Mutating a minibinder against ribosomal protein uL24

The target is large ribosomal subunit protein uL24 from Clavibacter sepedonicus.

Target sequence: MANIKKGDLVQVITGRTQAKGGDRGKQGRVLSVLVERNRVVVEGVNFVTKHVRVGQTQRGSKTGGIETVEAPIHISNVALVDPESKKPTRVGFRTETVEKDGVSKTVRVRYAKKSGKDL

Starting binder sequence: GDAAIRRELERLFGRAQKLPTDSKRFDRILREVERFFKREPRAIEIADRIVNAYSPDVARLLKITIYEFQQ

Predicted complex (target, then binder):
Amino acid sequence: MANIKKGDLVQVITGRTQAKGGDRGKQGRVLSVLVERNRVVVEGVNFVTKHVRVGQTQRGSKTGGIETVEAPIHISNVALVDPESKKPTRVGFRTETVEKDGVSKTVRVRYAKKSGKDL
Amino acid sequence: GDAAIRRELERLFGRAQKLPTDSKRFDRILREVERFFKREPRAIEIADRIVNAYSPDVARLLKITIYEFQQ
């Protein structure tokens, strides 16, 4: 897994263009990561309509709400966004030692290969 | 023809599939793919059709390259 995490800014890099009603080029924050299915939910991307529970009144189909929600998309269809260029980037990794409360801990830092900036 | 282009793409993508995506050799294959796209622009569409046959991490990195050439 490319270490896509909740809260990351990603861009859709496949599919139909926005001019044709698709999501390609849209950027959004990752709302959730479905690791077992290699999918992510991205804010503002891949809306589907769902039946909502119907608050039905007598003698009439009173509307239940039509709910639109972001449906999962495959992780291969998004890329992390370089914070400097605002464009899709490949991700690099480095190891750093940080101290917290006098304890040294090794962490893996993700960075945008395009600009070198941390993600 | 298209069959020859597809075979070359499958050769490149197959080599990439066998490498760690953070390796220098993987990056070298991505550059070979970029050079191939410049030489054979029809390869871009064919790559887009076959790329989902590869592992999720490899496919995603290849799709970034494909996306760049579709712009």

All structures and effects of mutations described here are computed predictions, not measurements.

Step 1. The binder's D57 rests against target M1 and hydrogen-bonds to its backbone. How does D57S affect affinity relative to the starting design, our first template?

Result: Predicted affinity shows no discernible change, and the template stays. S57 only grazes M1, while binder T21 picks up a hydrogen bond to that backbone. The aspartate's bond appears replaceable.

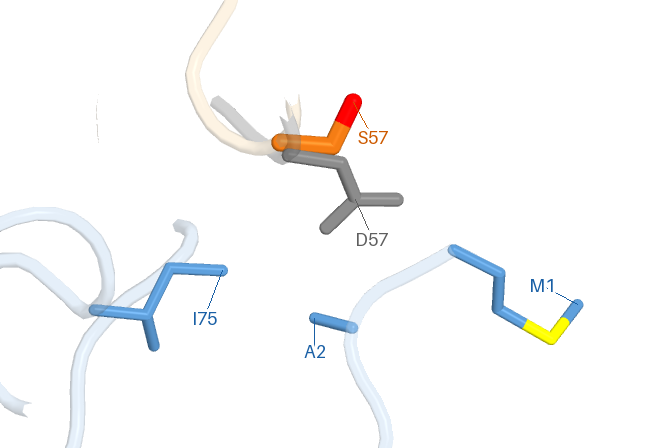
D57S beside target M1, A2 and I75, with the old side chain gray, the new one orange and target residues blue. These views use one predicted model apiece and draw its polar contacts as dashes; the discussion ignores those that don't recur across predictions.

Step 2. Binder K63 lies against target I13, T14 and S76 and hydrogen-bonds to S76 and N77. What is the expected effect of K63Y?

Result: It is expected to diminish binding greatly and is dropped. The binder can no longer be placed reliably. A rigid ring probably cannot replace lysine's flexible stem and hydrogen-bonding tip.

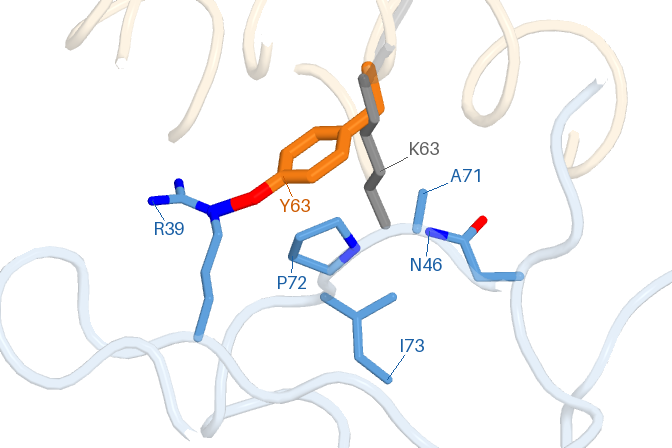
K63Y, with the old binder overlaid on the new pose, near target R39, N46 and P72.

Step 3. Binder D27 only brushes target K113. Is the D27W variant at least as good as the template?

Result: Yes, it is predicted to match the template, but it is not adopted. W27 meets target K6 and G7 in a different binding pose, so the tie says little about the original site.

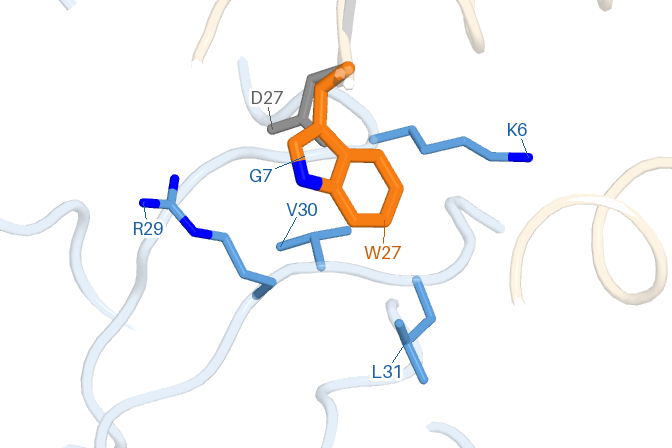
D27W, with the old binder overlaid on the new pose, near target K6, G7 and R29.

Step 4. Binder T65 hydrogen-bonds to target R90. Would T65Q bind more weakly or more strongly than the template?

Result: Much more weakly, by prediction, so it is discarded. No dependable bound arrangement emerges. Glutamine can also form hydrogen bonds, but may be too long to fit beside R90.

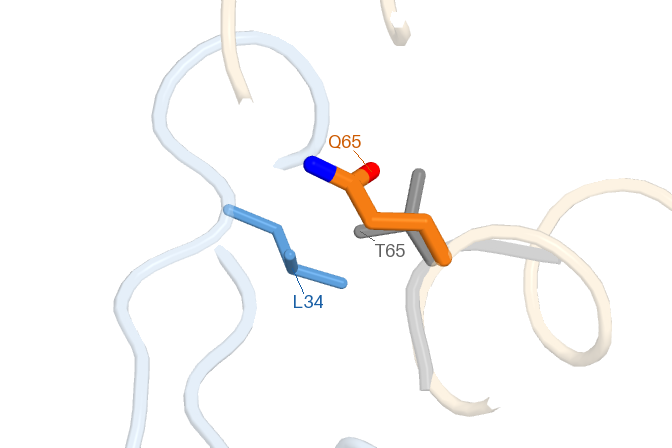
T65Q, with the old binder overlaid on the new pose, near target L34.

Step 5. Binder L61 leans on target R90. Would L61E disrupt binding?

Result: No, predicted binding improves greatly, and this variant becomes the template. E61 still lies against R90 and adds a salt bridge to it. The likely advantage is that glutamate's carbon stem preserves the contact while its carboxylate complements arginine's positive charge.

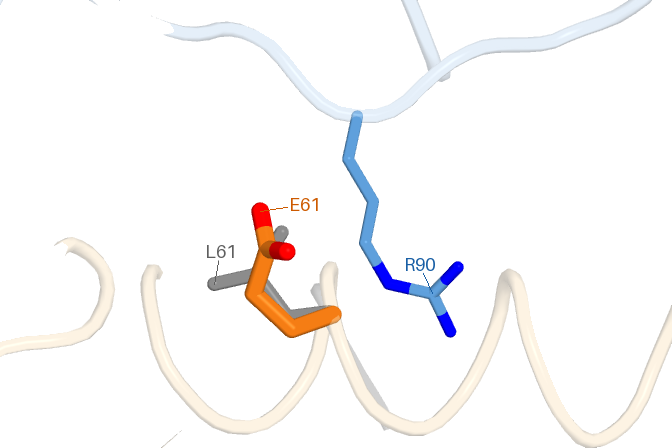
L61E beside target R90.

Step 6. In the template, binder R60 touches target S76 and hydrogen-bonds to the backbone of I75 and V78. Does R60Q lose or gain affinity?

Result: It gains predicted affinity and is carried forward. Q60 keeps the S76 contact and V78 bond, gives up the I75 bond and reaches target M1. A neutral amide may satisfy the backbone without bringing positive charge to a target rich in lysine and arginine.

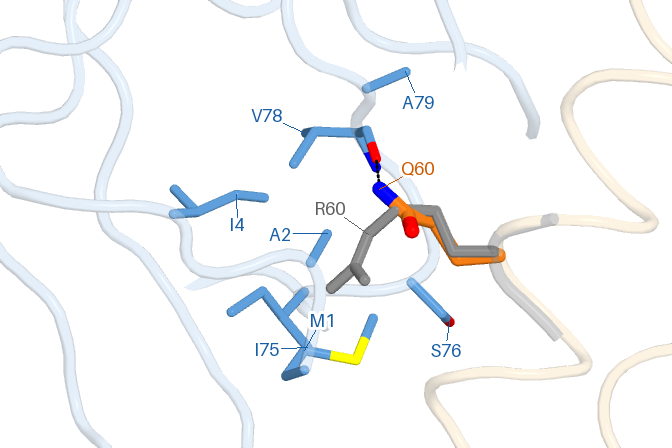
R60Q among target M1, I75, S76 and V78.

Step 7. Binder D48 hydrogen-bonds to target T14, and binder Q60 contacts target M1, S76 and V78. How does D48E+Q60R affect affinity?

Result: There is no discernible effect on computed affinity, so the template stands. E48 forms a salt bridge with target R24, R60 regains its bond to target I75, and binder D27 pairs with target K113. The new bridges may offset the cost of restoring arginine.

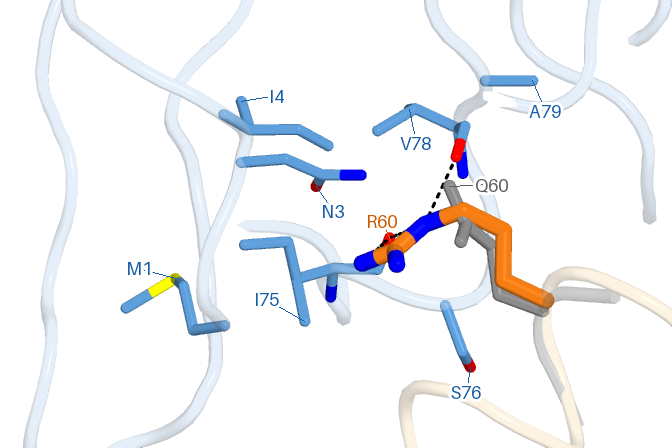
Q60R among target M1, I75, S76 and V78.

Step 8. Binder F26 has no consistent target contact, while binder Y67 hydrogen-bonds to target Q11 and lies against I13, R24 and P88. What should F26E+Y67S do to binding?

Result: The pair is expected to weaken binding sharply and is rejected. E26 finds no lasting partner, S67 retains only I13, and binder E61 loses its salt bridge to target R90. Removing tyrosine's broad ring is a plausible cause, though F26E may contribute.

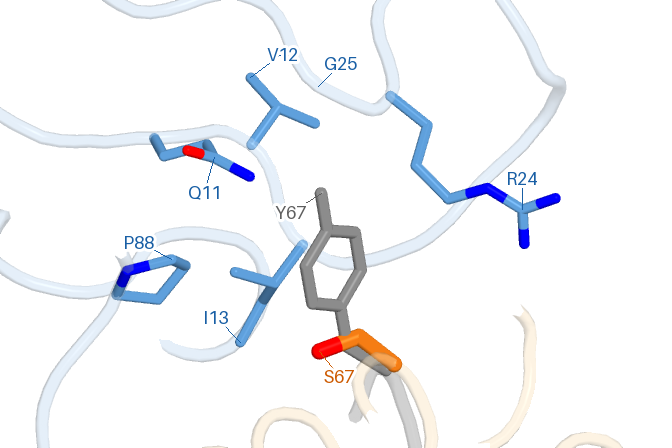
Y67S among target Q11, I13, R24 and P88.

Step 9. R6, in the binder's first helix, makes no persistent contact with the target. Does R6E at least equal the template?

Result: Yes, modelled binding is about equal, and the template is retained. E6 likewise has no regular partner, which probably explains why reversing the charge matters so little.

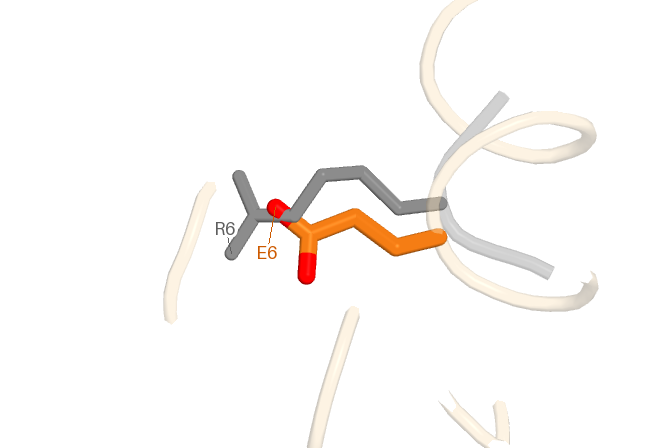
R6E, with no target residue close enough to draw.

Step 10. Binder D57 hydrogen-bonds to the backbone of target M1, and binder Q60 meets target M1, S76 and V78. Would D57E+Q60R bind more weakly or more strongly?

Result: Probably neither; the predictions are roughly equal, and neither mutation is kept. E57 lets go of M1, while R60 touches target A2, I4 and S76 and hydrogen-bonds to N3. Gains elsewhere, including binder F26 against target R90, may balance the losses.

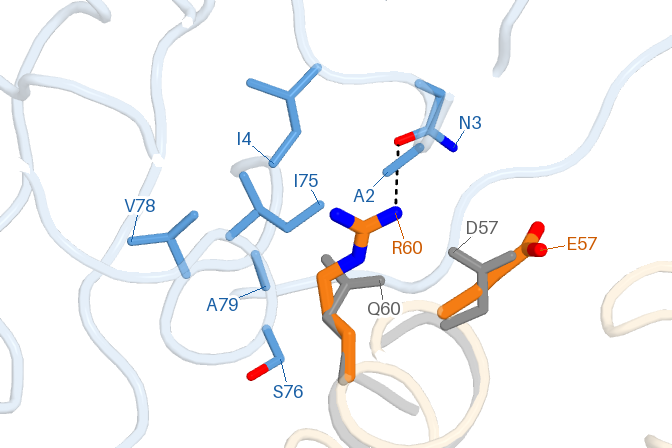
D57E+Q60R near target A2, N3, I4 and S76.

Step 11. Binder D57 contacts target M1, and binder K63 engages target I13, T14, S76 and N77. Would D57F+K63Q disrupt binding?

Result: Yes, predicted binding is severely disrupted, and the pair is dropped. F57 lies against target M1, A2 and I75, but Q63 keeps only T14. Together with K63Y, this suggests that lysine's hydrogen bonds matter, although this step cannot separate the two mutations.

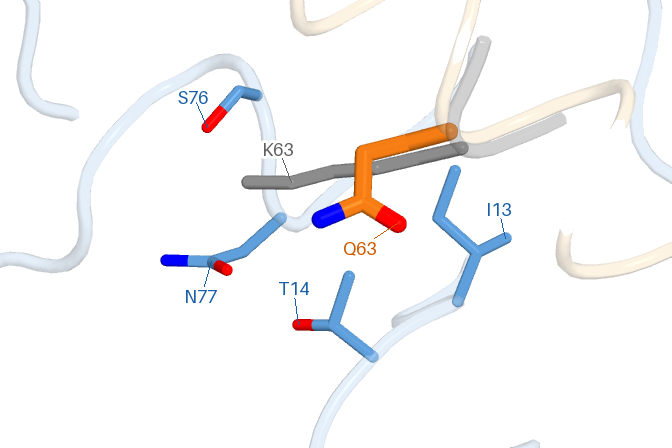
K63Q among target I13, T14, S76 and N77.

Step 12. T21, in a binder loop, has no regular target partner in the template. Does T21P lose or gain affinity?

Result: Neither gain nor loss is predicted, so threonine stays. P21 just skims target R90. The loop seems to tolerate proline's rigidity without profiting from it.

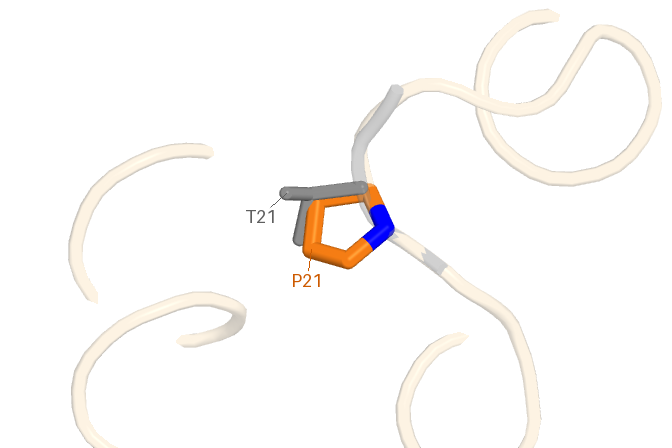
T21P, with no target residue close enough to draw.

Step 13. Binder P56 sits against target H74, and binder D57 bonds to the backbone of target M1. How does P56K+D57Y affect affinity?

Result: Predicted affinity decreases, and the template is unchanged. K56 trades H74 for target N38 and I75, while Y57 touches I75 and bonds to the backbone of target M1 and A2. These contacts do not readily explain the decline.

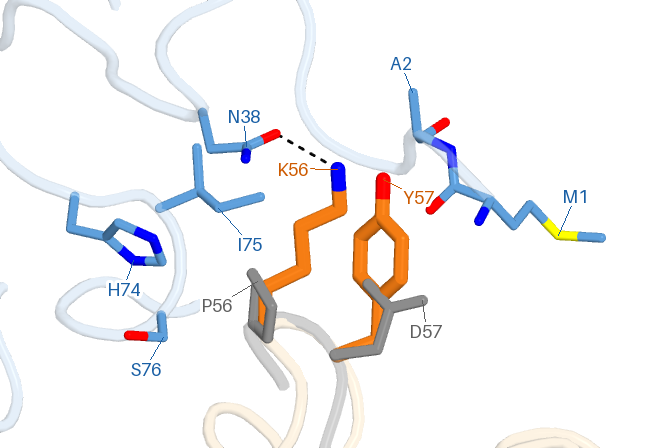
P56K+D57Y near target M1, A2, N38, H74 and I75.

Step 14. The binder's loop residue D22 has no stable target contact, while its D57 touches and hydrogen-bonds to target M1. What is the expected effect of D22Q+D57E?

Result: The pair is expected to enhance binding and joins the template. Q22 hydrogen-bonds to the backbone of target V91 and rests on F93, while E57 touches M1 without the hydrogen bond. The loop's new foothold may explain the gain, but neither mutation is tested alone.

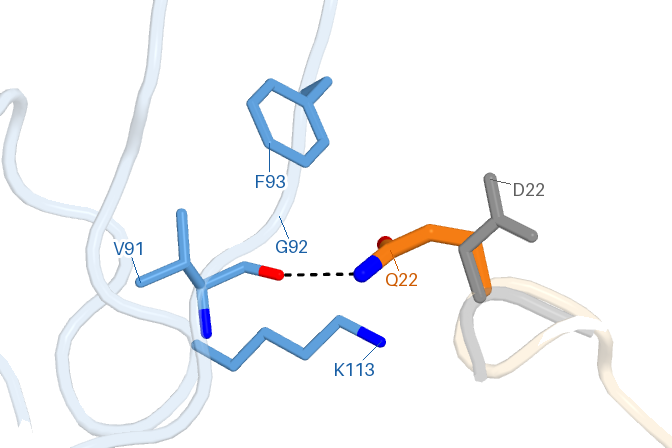
D22Q beside target V91, G92, F93 and K113.

Step 15. Binder R6 lacks a steady partner on the target, and binder P56 touches target H74. Is R6E+P56T at least as good as the template?

Result: Yes, it matches in predicted binding, but is not carried forward. E6 remains unengaged, while T56 keeps H74 and adds target M1. Proline itself therefore seems unnecessary here.

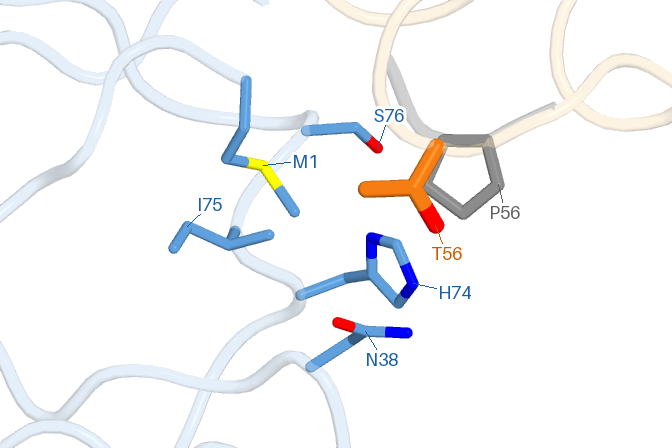
P56T near target M1, N38 and H74.

Step 16. Binder E57 touches target M1, while binder Q60 touches target S76 and bonds to the backbone of V78. Would E57S+Q60R bind more weakly or more strongly?

Result: More weakly, according to the prediction, so both are discarded. S57 still meets M1, and R60 lies against target A2 and S76 without the V78 bond. The loss fits the earlier preference for glutamine at 60, though E57S may share responsibility.

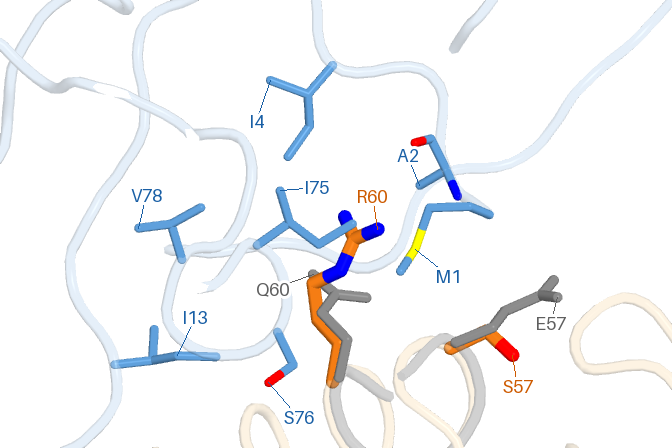
E57S+Q60R near target M1, A2, S76 and V78.

The best design overall carries D22Q+D57E+R60Q+L61E. It is predicted to bind far better than the starting design, and its interface is modelled with confidence.

Final sequence: GDAAIRRELERLFGRAQKLPTQSKRFDRILREVERFFKREPRAIEIADRIVNAYSPEVAQELKITIYEFQQ

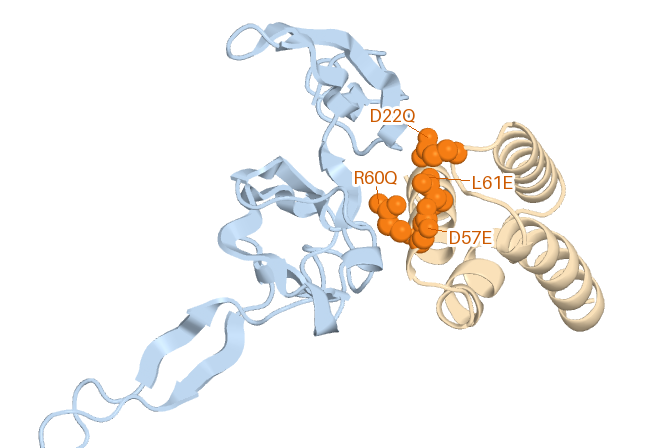
The whole final complex, with the target pale blue, the binder pale orange and side chains that differ from the start as orange spheres.

The predictions favor an interface carried by the binder's fourth helix, with acidic and nonpolar side chains gathered around target R90. Glutamate at binder position 61 gives the clearest gain. Binder F26, L30 and I64 also lie against R90, while binder D27 forms salt bridges with target R90 and K113, and binder E68 with target K114.

Along that helix, the predictions favor keeping lysine at 63 for hydrogen bonds to target S76 and N77, threonine at 65, and probably tyrosine at 67 to span target Q11, I13, R24 and P88. Neutral glutamine suits position 60, facing the backbone of target V78. Glutamine at loop position 22, reaching target V91 and F93, is favored in combination with glutamate at binder position 57.

The computed outcomes argue against an aromatic ring at binder position 63, the longer glutamine at 65 and, less strongly, arginine at 60. They also disfavor F26E+Y67S, D57F+K63Q and P56K+D57Y as pairs. New contacts alone do not ensure better predicted binding, so the safer course is to complement the target's positive charges while preserving the side chains that already fit.